Researcher: The target is a DUF503 domain-containing protein from Desulfuromonadales: MVVGVLRLDIRLYDTQSLKQKRSQVNKITARLRSRYPVSVAEVGCQDLLQRAVIGLSMTAGSESQLESVFHKVESEIESCGFAELLDTDVEFLHYGEDFS

The starting nanobody, numbered sequentially along its chain, is: QVQLQESGGGTVQPGGSLKLSCSAAPEIFNRNSAGGWFRQAPGQEREFVAGIRLLFGTTYYADSVKGRFTISRDNAMNAVYLQMNSVKAEDTAVYYCAALHRRGSLRIAEDYGYWGQGTQVTVSS

Predicted complex (target, then binder):
């Protein structure tokens, strides 16, 4: 069993209020949650208008399976039309080899 | 000492193809970095062409080259490539390879910390 943890540092274009920012971040997280088998939330930069940090996790049988999804997650950020990916960090946690 | 090395520039006819290559030391093109291609025509500002984040291989393109150019990587060779297809006269420029070593936008030249010397691409009939 492998758990992947992904941290996405994102720029948001043309946000004018924290209410608007929250709406844009919610669109991103809802889209990711609906399309991929992931747990996802905003985890940083909540008080900044044009920046957000999104945390995401997923469980799979291998790192290769996780990386295939995480590649698509990265592409989703740009496809939103109002966001740009600035940085990505990843960690893979391995558990219970006998539980394959 | 050269930190990034470009190759593959030259003259090509309109509608033709050309492949640019960029190689660097492993500490410049590592898993947490990104490669980018920029271009500058005479009398114009340097503009973004394409970028690739090396962690998962995610690609980014300027609208003017989408569907015609493809950026790719070879992690074993520490190299980034730009395949230029269906080239047009307006693609004539000096093409620069660059590396984003720290957090930043792939589309903003000022965020890139390492640059090549440039290679000329000329589209002429």
């Amino acid at each position: 069993m492998v758990v992947g943890v992904l941290r996405l540092d994102i720029r948001l274009y043309d946000t004018q209020s924290l209410k608007q920012k929250r709406s844009q971040v919610n669109k991103i997280t809802a889209r990711l949650r609906s399309r991929y088998p992931v747990s996802v939330a905003e985890v940083g930069c909540q008080d900044l208008l044009q920046r957000a940090v999104i945390g995401l996790s997923m469980t799979a049988g291998s790192e290769s399976q996780l990386e295939s999804v995480f590649h698509k997650v990265e592409s989703e950020i740009e496809s939103c039309g109002f966001a740009e990916l600035l940085d990505t960090d990843v960690e893979f946690l391995h558990y219970g080899e006998d539980f394959s | 000492q050269v930190q990034l090395q470009e190759s593959g520039g030259g003259t090509v006819q309109p509608g033709g193809s050309l492949k640019l290559s960029c190689s660097a030391a492993p500490e410049i093109f590592n898993r947490n970095s990104a490669g980018g291609w920029f271009r500058q025509a005479p009398g114009q500002e340097r503009e973004f062409v394409a970028g690739i984040r090396l962690l998962f291989g995610t690609t980014y393109y300027a609208d003017s080259v989408k569907g015609r150019f493809t950026i790719s990587r070879d992690n074993a060779m520490n190299a980034v490539y730009l395949q230029m297809n269906s080239v047009k006269a307006e693609d004539t420029a000096v093409y620069y390879c660059a590396a984003l070593h720290r957090r930043g936008s792939l589309r903003i030249a000022e965020d890139y910390g390492y640059w090549g010397q440039g290679t000329q691409v000329t589209v002429s009939s």

Modeller: All structures and outcomes here are computed predictions, untested by experiment.

Researcher: Suppose the binder gets tyrosine in place of both Leu55 and Gly104. What happens to binding?

Modeller: Predicted binding drops sharply. In the reference, our best design so far, Leu55 in CDR2 rests against target Thr88 and Val90, and Gly104 in CDR3 forms a backbone-to-backbone hydrogen bond with target Leu86. The mutant finds no reliable pose; either ring might crowd the interface.

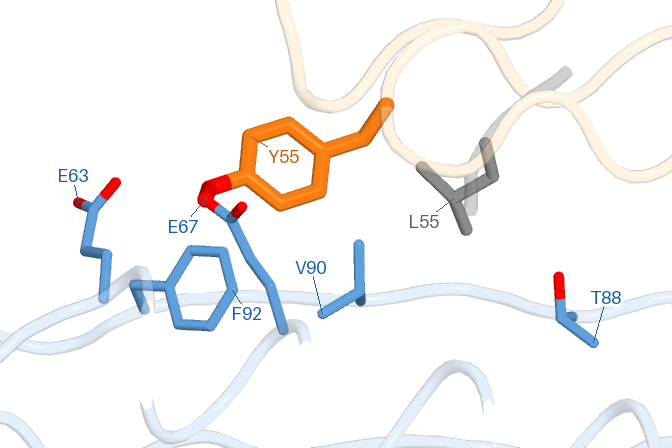
Tyrosine in place of Leu55 near Thr88 and Val90, with the old side chain gray, the new orange and target residues blue. These views use one predicted model apiece and draw its polar contacts as dashes; the discussion ignores those that don't recur across predictions.

Researcher: Is the binder improved by histidine in place of Leu55 and glycine in place of Ser105?

Modeller: It appears not; modelled binding is far worse, with no dependable pose. Histidine is more polar than leucine, and glycine lacks the hydroxyl with which CDR3's Ser105 hydrogen-bonds to target Glu84. Either could matter.

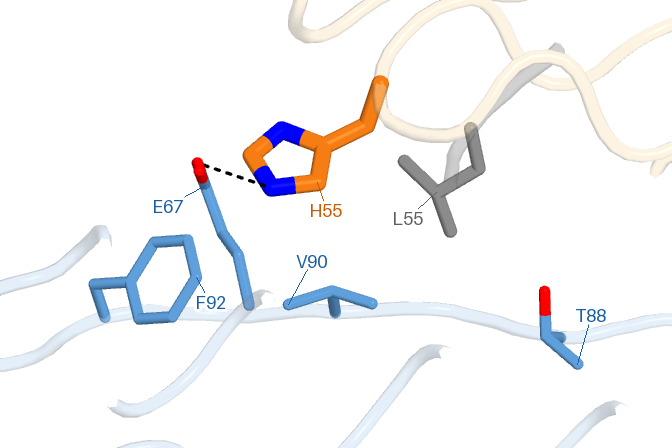
Histidine in place of Leu55, near target Thr88 and Val90.

Researcher: With lysine in place of Asn32, glutamine in place of His101 and glutamate in place of Asp111, would it hold more firmly?

Modeller: Yes, more firmly in the prediction, making this the reference. None of the old residues touches the target steadily, but Lys32 in CDR1 forms a salt bridge with target Asp89. Binder Arg103 also gains contact with target Arg51. The bridge is a plausible cause, though the mutations come together.

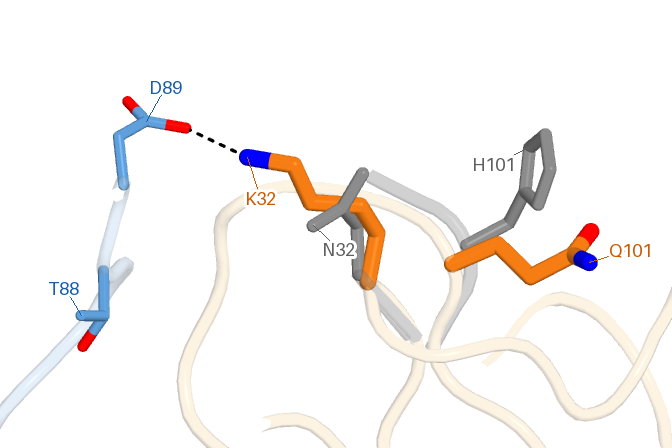
Lysine in place of Asn32 and glutamine in place of His101, with target Thr88 and Asp89.

Researcher: Summarise the consequence of asparagine in place of Arg107 and aspartate in place of Ile108.

Modeller: Greatly reduced predicted binding, with no credible placement. In CDR3, Arg107 forms a salt bridge with target Glu78, while Ile108 only grazes target Arg11. Removing a positive charge and adding a negative one may suit this acidic neighbourhood poorly.

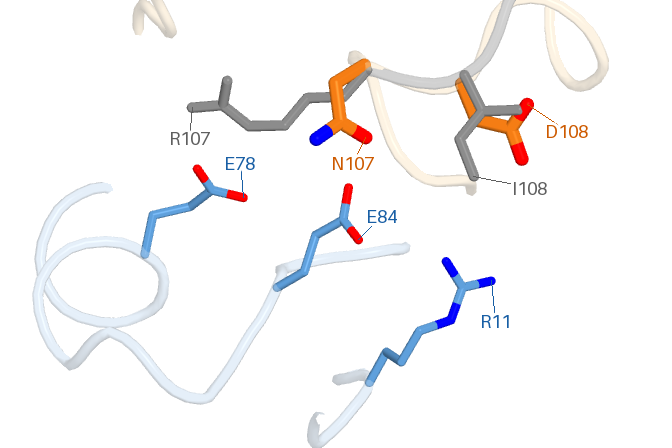
Asparagine in place of Arg107 and aspartate in place of Ile108, overlaid on the reference pose near target Arg11, Glu78 and Glu84.

Researcher: Claim: aspartate in place of both Glu111 and Gly113 makes a better binder. Agree or disagree?

Modeller: Agree, it is predicted to bind better and becomes the reference. Position 111 thus reverts to its starting residue. Neither CDR3 position contacts the target steadily, before or after, so contacts don't explain the gain.

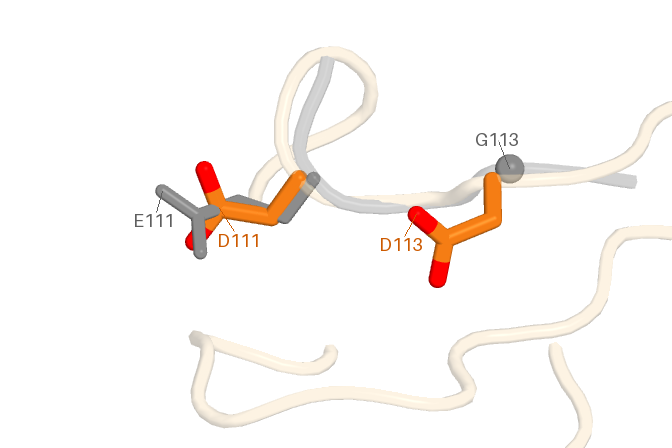
Aspartate in place of Glu111 and Gly113, with no target residue close enough to draw.

Researcher: Would serine in place of Gly57, phenylalanine in place of Tyr60 and glutamine in place of Leu106 be a step backward?

Modeller: No, computationally it is more like standing still, so the reference stays. In CDR2, position 57 still brushes target His71, and either ring at 60 lies against target Glu78, suggesting the hydroxyl is dispensable. CDR3's position 106 skims target Glu84, and now Glu78 too.

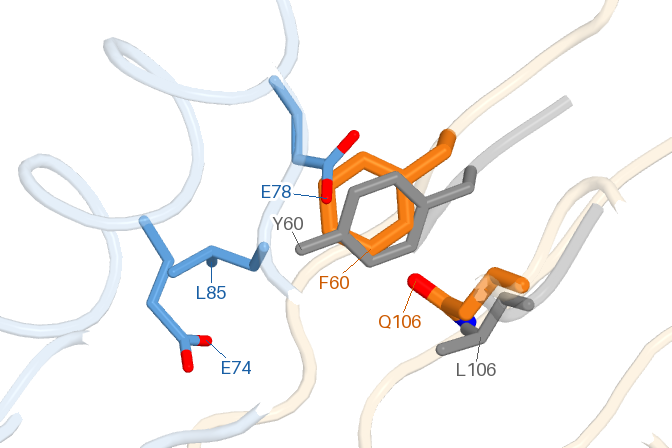
Phenylalanine in place of Tyr60 and glutamine in place of Leu106, with target Glu74, Glu78 and Leu85.

Researcher: What happens with histidine in place of Arg107?

Modeller: Predicted binding stays put, as does the reference. The salt bridge to target Glu78 becomes a hydrogen bond, and the ring leans on target Glu84, which may compensate. A full positive charge seems unnecessary here.

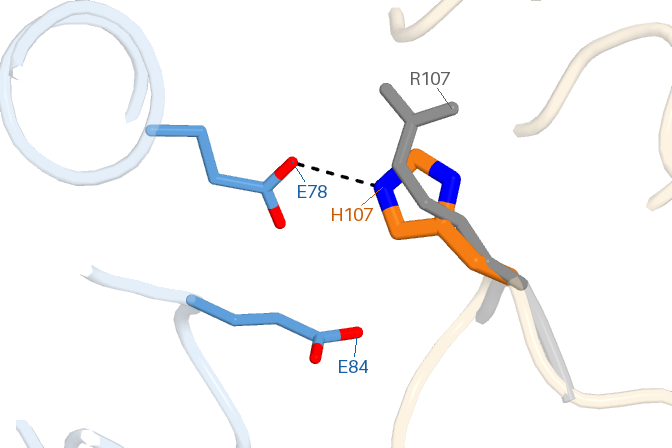
Histidine in place of Arg107, beside target Glu78 and Glu84.

Researcher: Does phenylalanine in place of Leu100 improve the binder?

Modeller: It appears so in the model, and this becomes the reference. Neither residue makes steady target contact, but binder Arg107 gains a salt bridge with target Glu84. The ring may help indirectly by shaping CDR3.

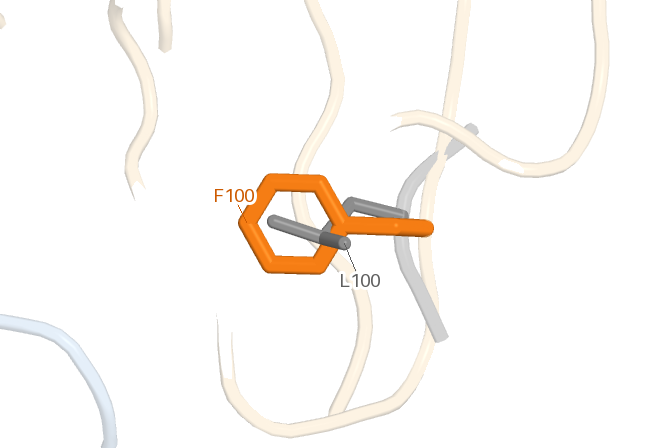
Phenylalanine in place of Leu100, with no target residue close enough to draw.

Researcher: Would methionine in place of Phe56 and alanine in place of Gly104 give a firmer hold?

Modeller: No, the predicted hold is far weaker, and the pose changes. CDR2's Phe56 nestles among target Leu6, Glu67, Phe70, His71, Glu74 and Val90, its backbone hydrogen-bonding to His71. Methionine keeps only the side-chain contacts with Phe70, His71 and Val90. Ala104 loses the backbone bond to target Leu86. Their effects can't be separated.

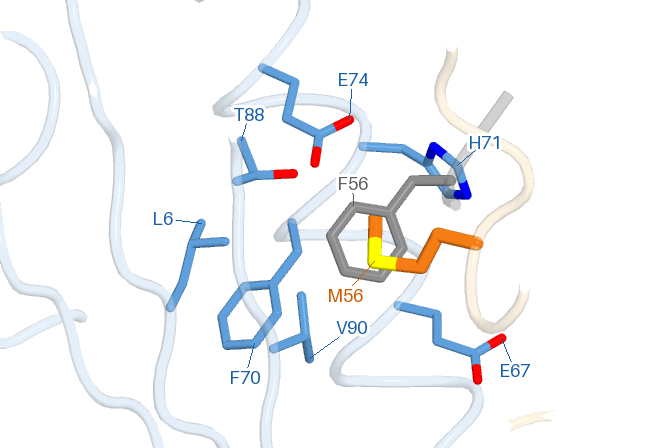
Methionine in place of Phe56, among target Leu6, Phe70, His71 and Val90.

Researcher: Summarise the effect of phenylalanine in place of Arg53, leucine in place of Phe56 and tyrosine in place of Ser105.

Modeller: Much reduced modelled binding, without a settled pose. CDR2's Arg53 lies against target Leu85 and Leu86 and hydrogen-bonds to their backbone, which phenylalanine's side chain cannot do. The mutant also gives up the ring at 56 and enlarges the residue facing target Glu84, so the cause is unclear.

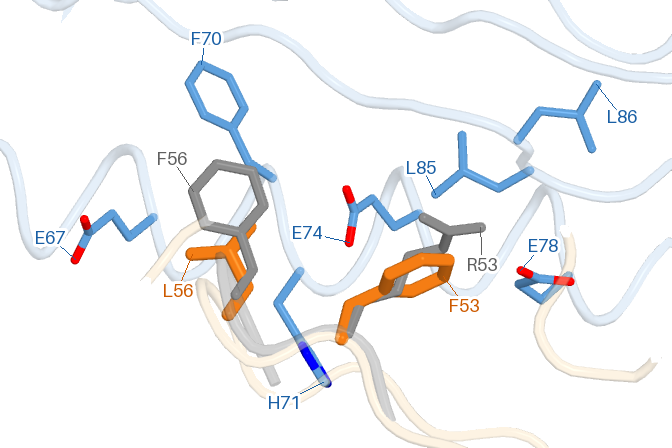
Leucine in place of Phe56 and phenylalanine in place of Arg53, overlaid on the reference pose near target Phe70, His71, Leu85 and Leu86.

Researcher: Claim: histidine in place of Phe56 with lysine in place of Arg107 binds better.

Modeller: Disagree; it is predicted to bind far worse, and no convincing pose emerges. Histidine offers a smaller, polar ring to a partly hydrophobic pocket. Lysine keeps the charge but may not reproduce arginine's bonds to target Glu78, its backbone and Glu84. Either could be responsible.

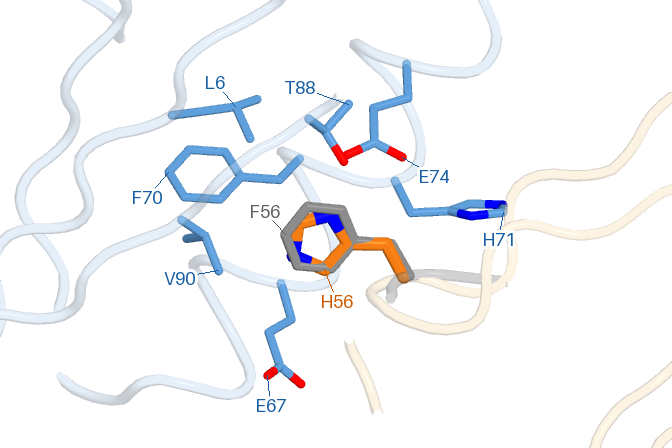
Histidine in place of Phe56, among target Leu6, Phe70, His71 and Val90.

Researcher: Would tyrosine in place of Phe56 be a step backward?

Modeller: Yes, predicted binding worsens greatly. Tyrosine keeps the helix contacts, including the backbone bond to target His71, but loses target Leu6 and Val90. Binder Thr58 gains contact with target Glu78, while binder Arg107 loses its bridge there. The pocket's nonpolar side probably cannot accommodate the hydroxyl.

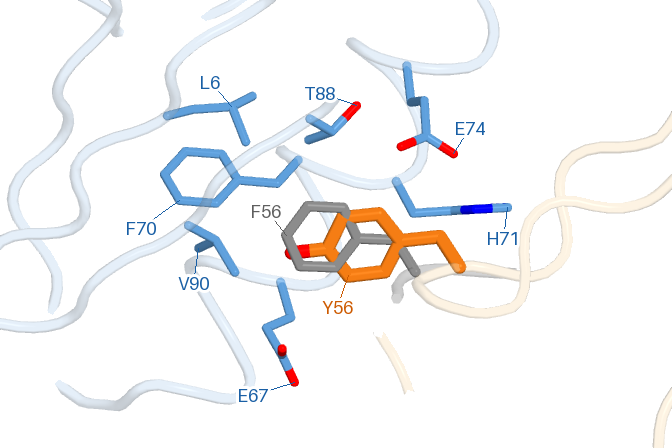
Tyrosine in place of Phe56, among target Leu6, Phe70, His71 and Val90.

Researcher: What happens with alanine in place of Arg103 and proline in place of Ala109?

Modeller: Predicted binding decreases. CDR3's Arg103 forms a salt bridge with target Asp9 and touches Arg51, Leu86 and Asp87; alanine reaches only Asp87. Bridges from binder Arg31 to target Glu67 and binder Arg107 to target Glu84 also vanish. Arginine seems useful despite the like charge of target Arg51, though proline, without steady contact itself, could distort the loop.

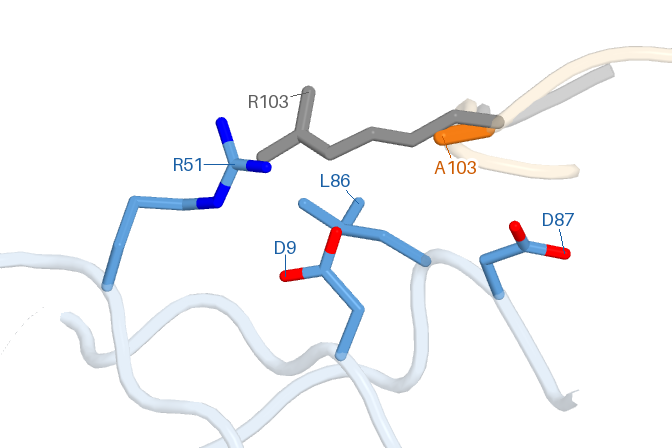
Alanine in place of Arg103, near target Asp9, Arg51, Leu86 and Asp87.

Researcher: Is asparagine in place of Arg53 an improvement?

Modeller: It appears not; computed binding is far worse, with no trustworthy pose. Asparagine can donate hydrogen bonds, but is probably too short to reach the backbone of target Leu85 and Leu86 as arginine does.

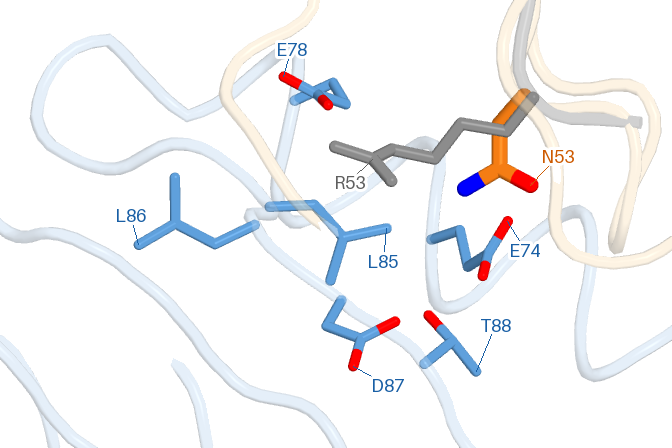
Asparagine in place of Arg53, overlaid on the reference pose near target Leu85 and Leu86.

Researcher: Would arginine in place of Phe56 and leucine in place of Gly57 hold more firmly?

Modeller: No, far less firmly by prediction, and the placement is uncertain. Arginine would bring charge into the pocket around target Phe70, while leucine adds bulk where glycine just brushes target His71. Both are plausible causes.

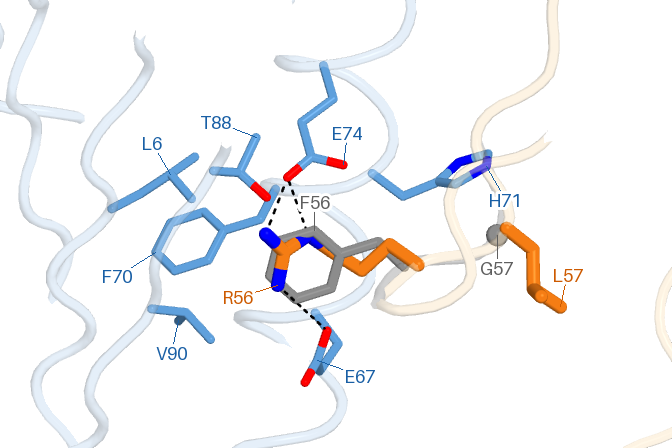
Arginine in place of Phe56 and leucine in place of Gly57, near target Phe70, His71 and Val90.

Researcher: Summarise the consequence of asparagine in place of Leu55.

Modeller: Sharply reduced predicted binding. Asparagine hydrogen-bonds to target Glu74 and Thr88 but gives up leucine's packing against Thr88 and Val90. The new bonds apparently cannot repay that loss, suggesting this spot prefers a nonpolar side chain.

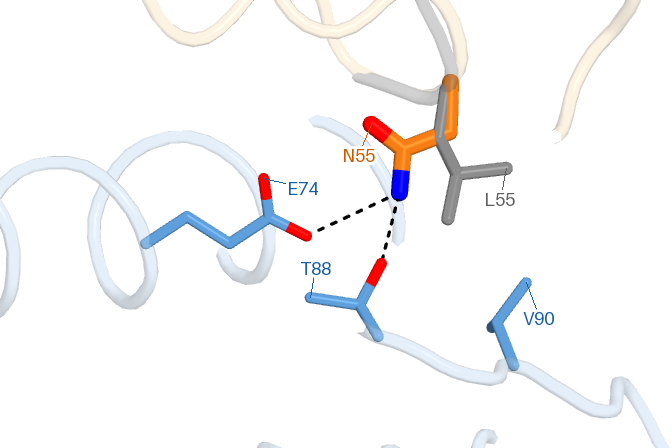
Asparagine in place of Leu55, near target Glu74, Thr88 and Val90.

Researcher: Claim: glutamate in place of Ala109 makes a better binder.

Modeller: Disagree; it is predicted to be about equal, and the reference stays. This CDR3 position has no steady target contact either way, which may be why it tolerates the charge.

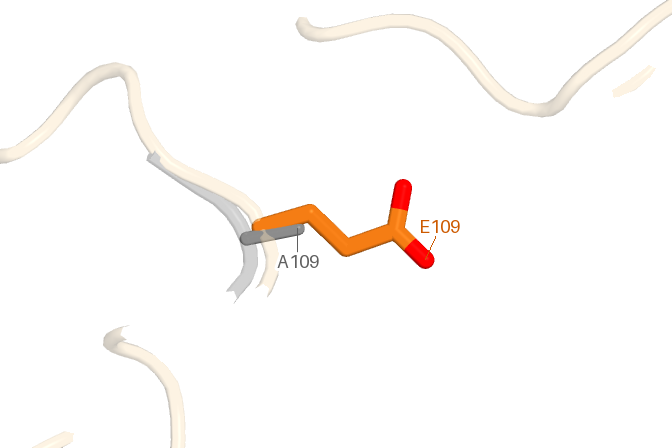
Glutamate in place of Ala109, with no target residue close enough to draw.

Researcher: Would tyrosine in place of Arg31 and glutamine in place of Gly104 be a step backward?

Modeller: Yes, modelled binding worsens greatly, leaving no clear pose. Tyrosine cannot form the salt bridge from CDR1's Arg31 to target Glu67, and glutamine may obstruct the close backbone approach to target Leu86. Neither effect is isolated.

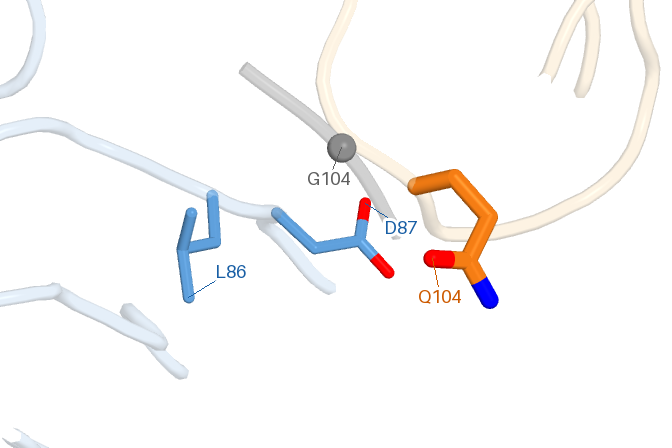
Glutamine in place of Gly104, near target Leu86 and Asp87.

Researcher: Which design is best overall?

Modeller: The reference carrying Lys32, Phe100, Gln101 and Asp113, which is predicted to bind far better than the start, with a confidently modelled interface: QVQLQESGGGTVQPGGSLKLSCSAAPEIFNRKSAGGWFRQAPGQEREFVAGIRLLFGTTYYADSVKGRFTISRDNAMNAVYLQMNSVKAEDTAVYYCAAFQRRGSLRIAEDYDYWGQGTQVTVSS

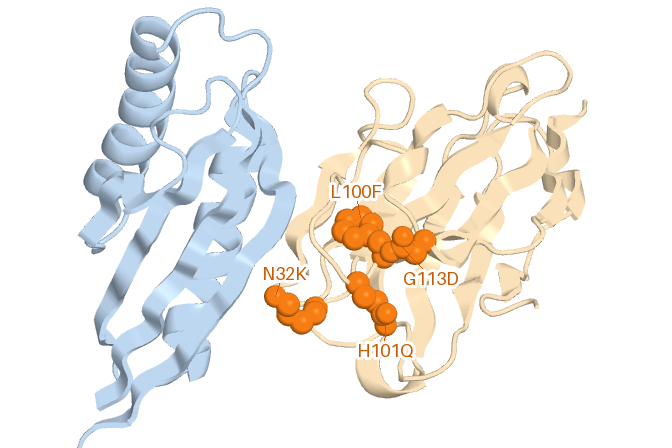
The final complex, with the target pale blue, the binder pale orange and side chains differing from the start as orange spheres.

Researcher: What does this target want from a binder?

Modeller: The predictions favor a nonpolar core between the target's helix and strands: binder Phe56 in the pocket around target Leu6, Phe70, His71 and Val90, and binder Leu55 against target Thr88 and Val90. They also favor hydrogen bonds to the target backbone at Leu85 and Leu86, supplied by the binder's long Arg53 and its Gly104.

Around that core, they favor positive or hydrogen-bonding side chains facing the target's acids: binder Arg31 at Glu67, Lys32 at Asp87 and Asp89, Thr58 at Glu74, Arg103 at Asp9, Ser105 at Glu84, and Arg107 at Glu78 and Glu84, though histidine does about as well at 107 in an earlier reference. CDR3 positions without direct contact, such as 100, can also help.

They disfavor polar groups at binder positions 55 and 56, even one added hydroxyl at 56, and a short side chain at 53. Any side chain at 104 looks risky, although that position never changes alone.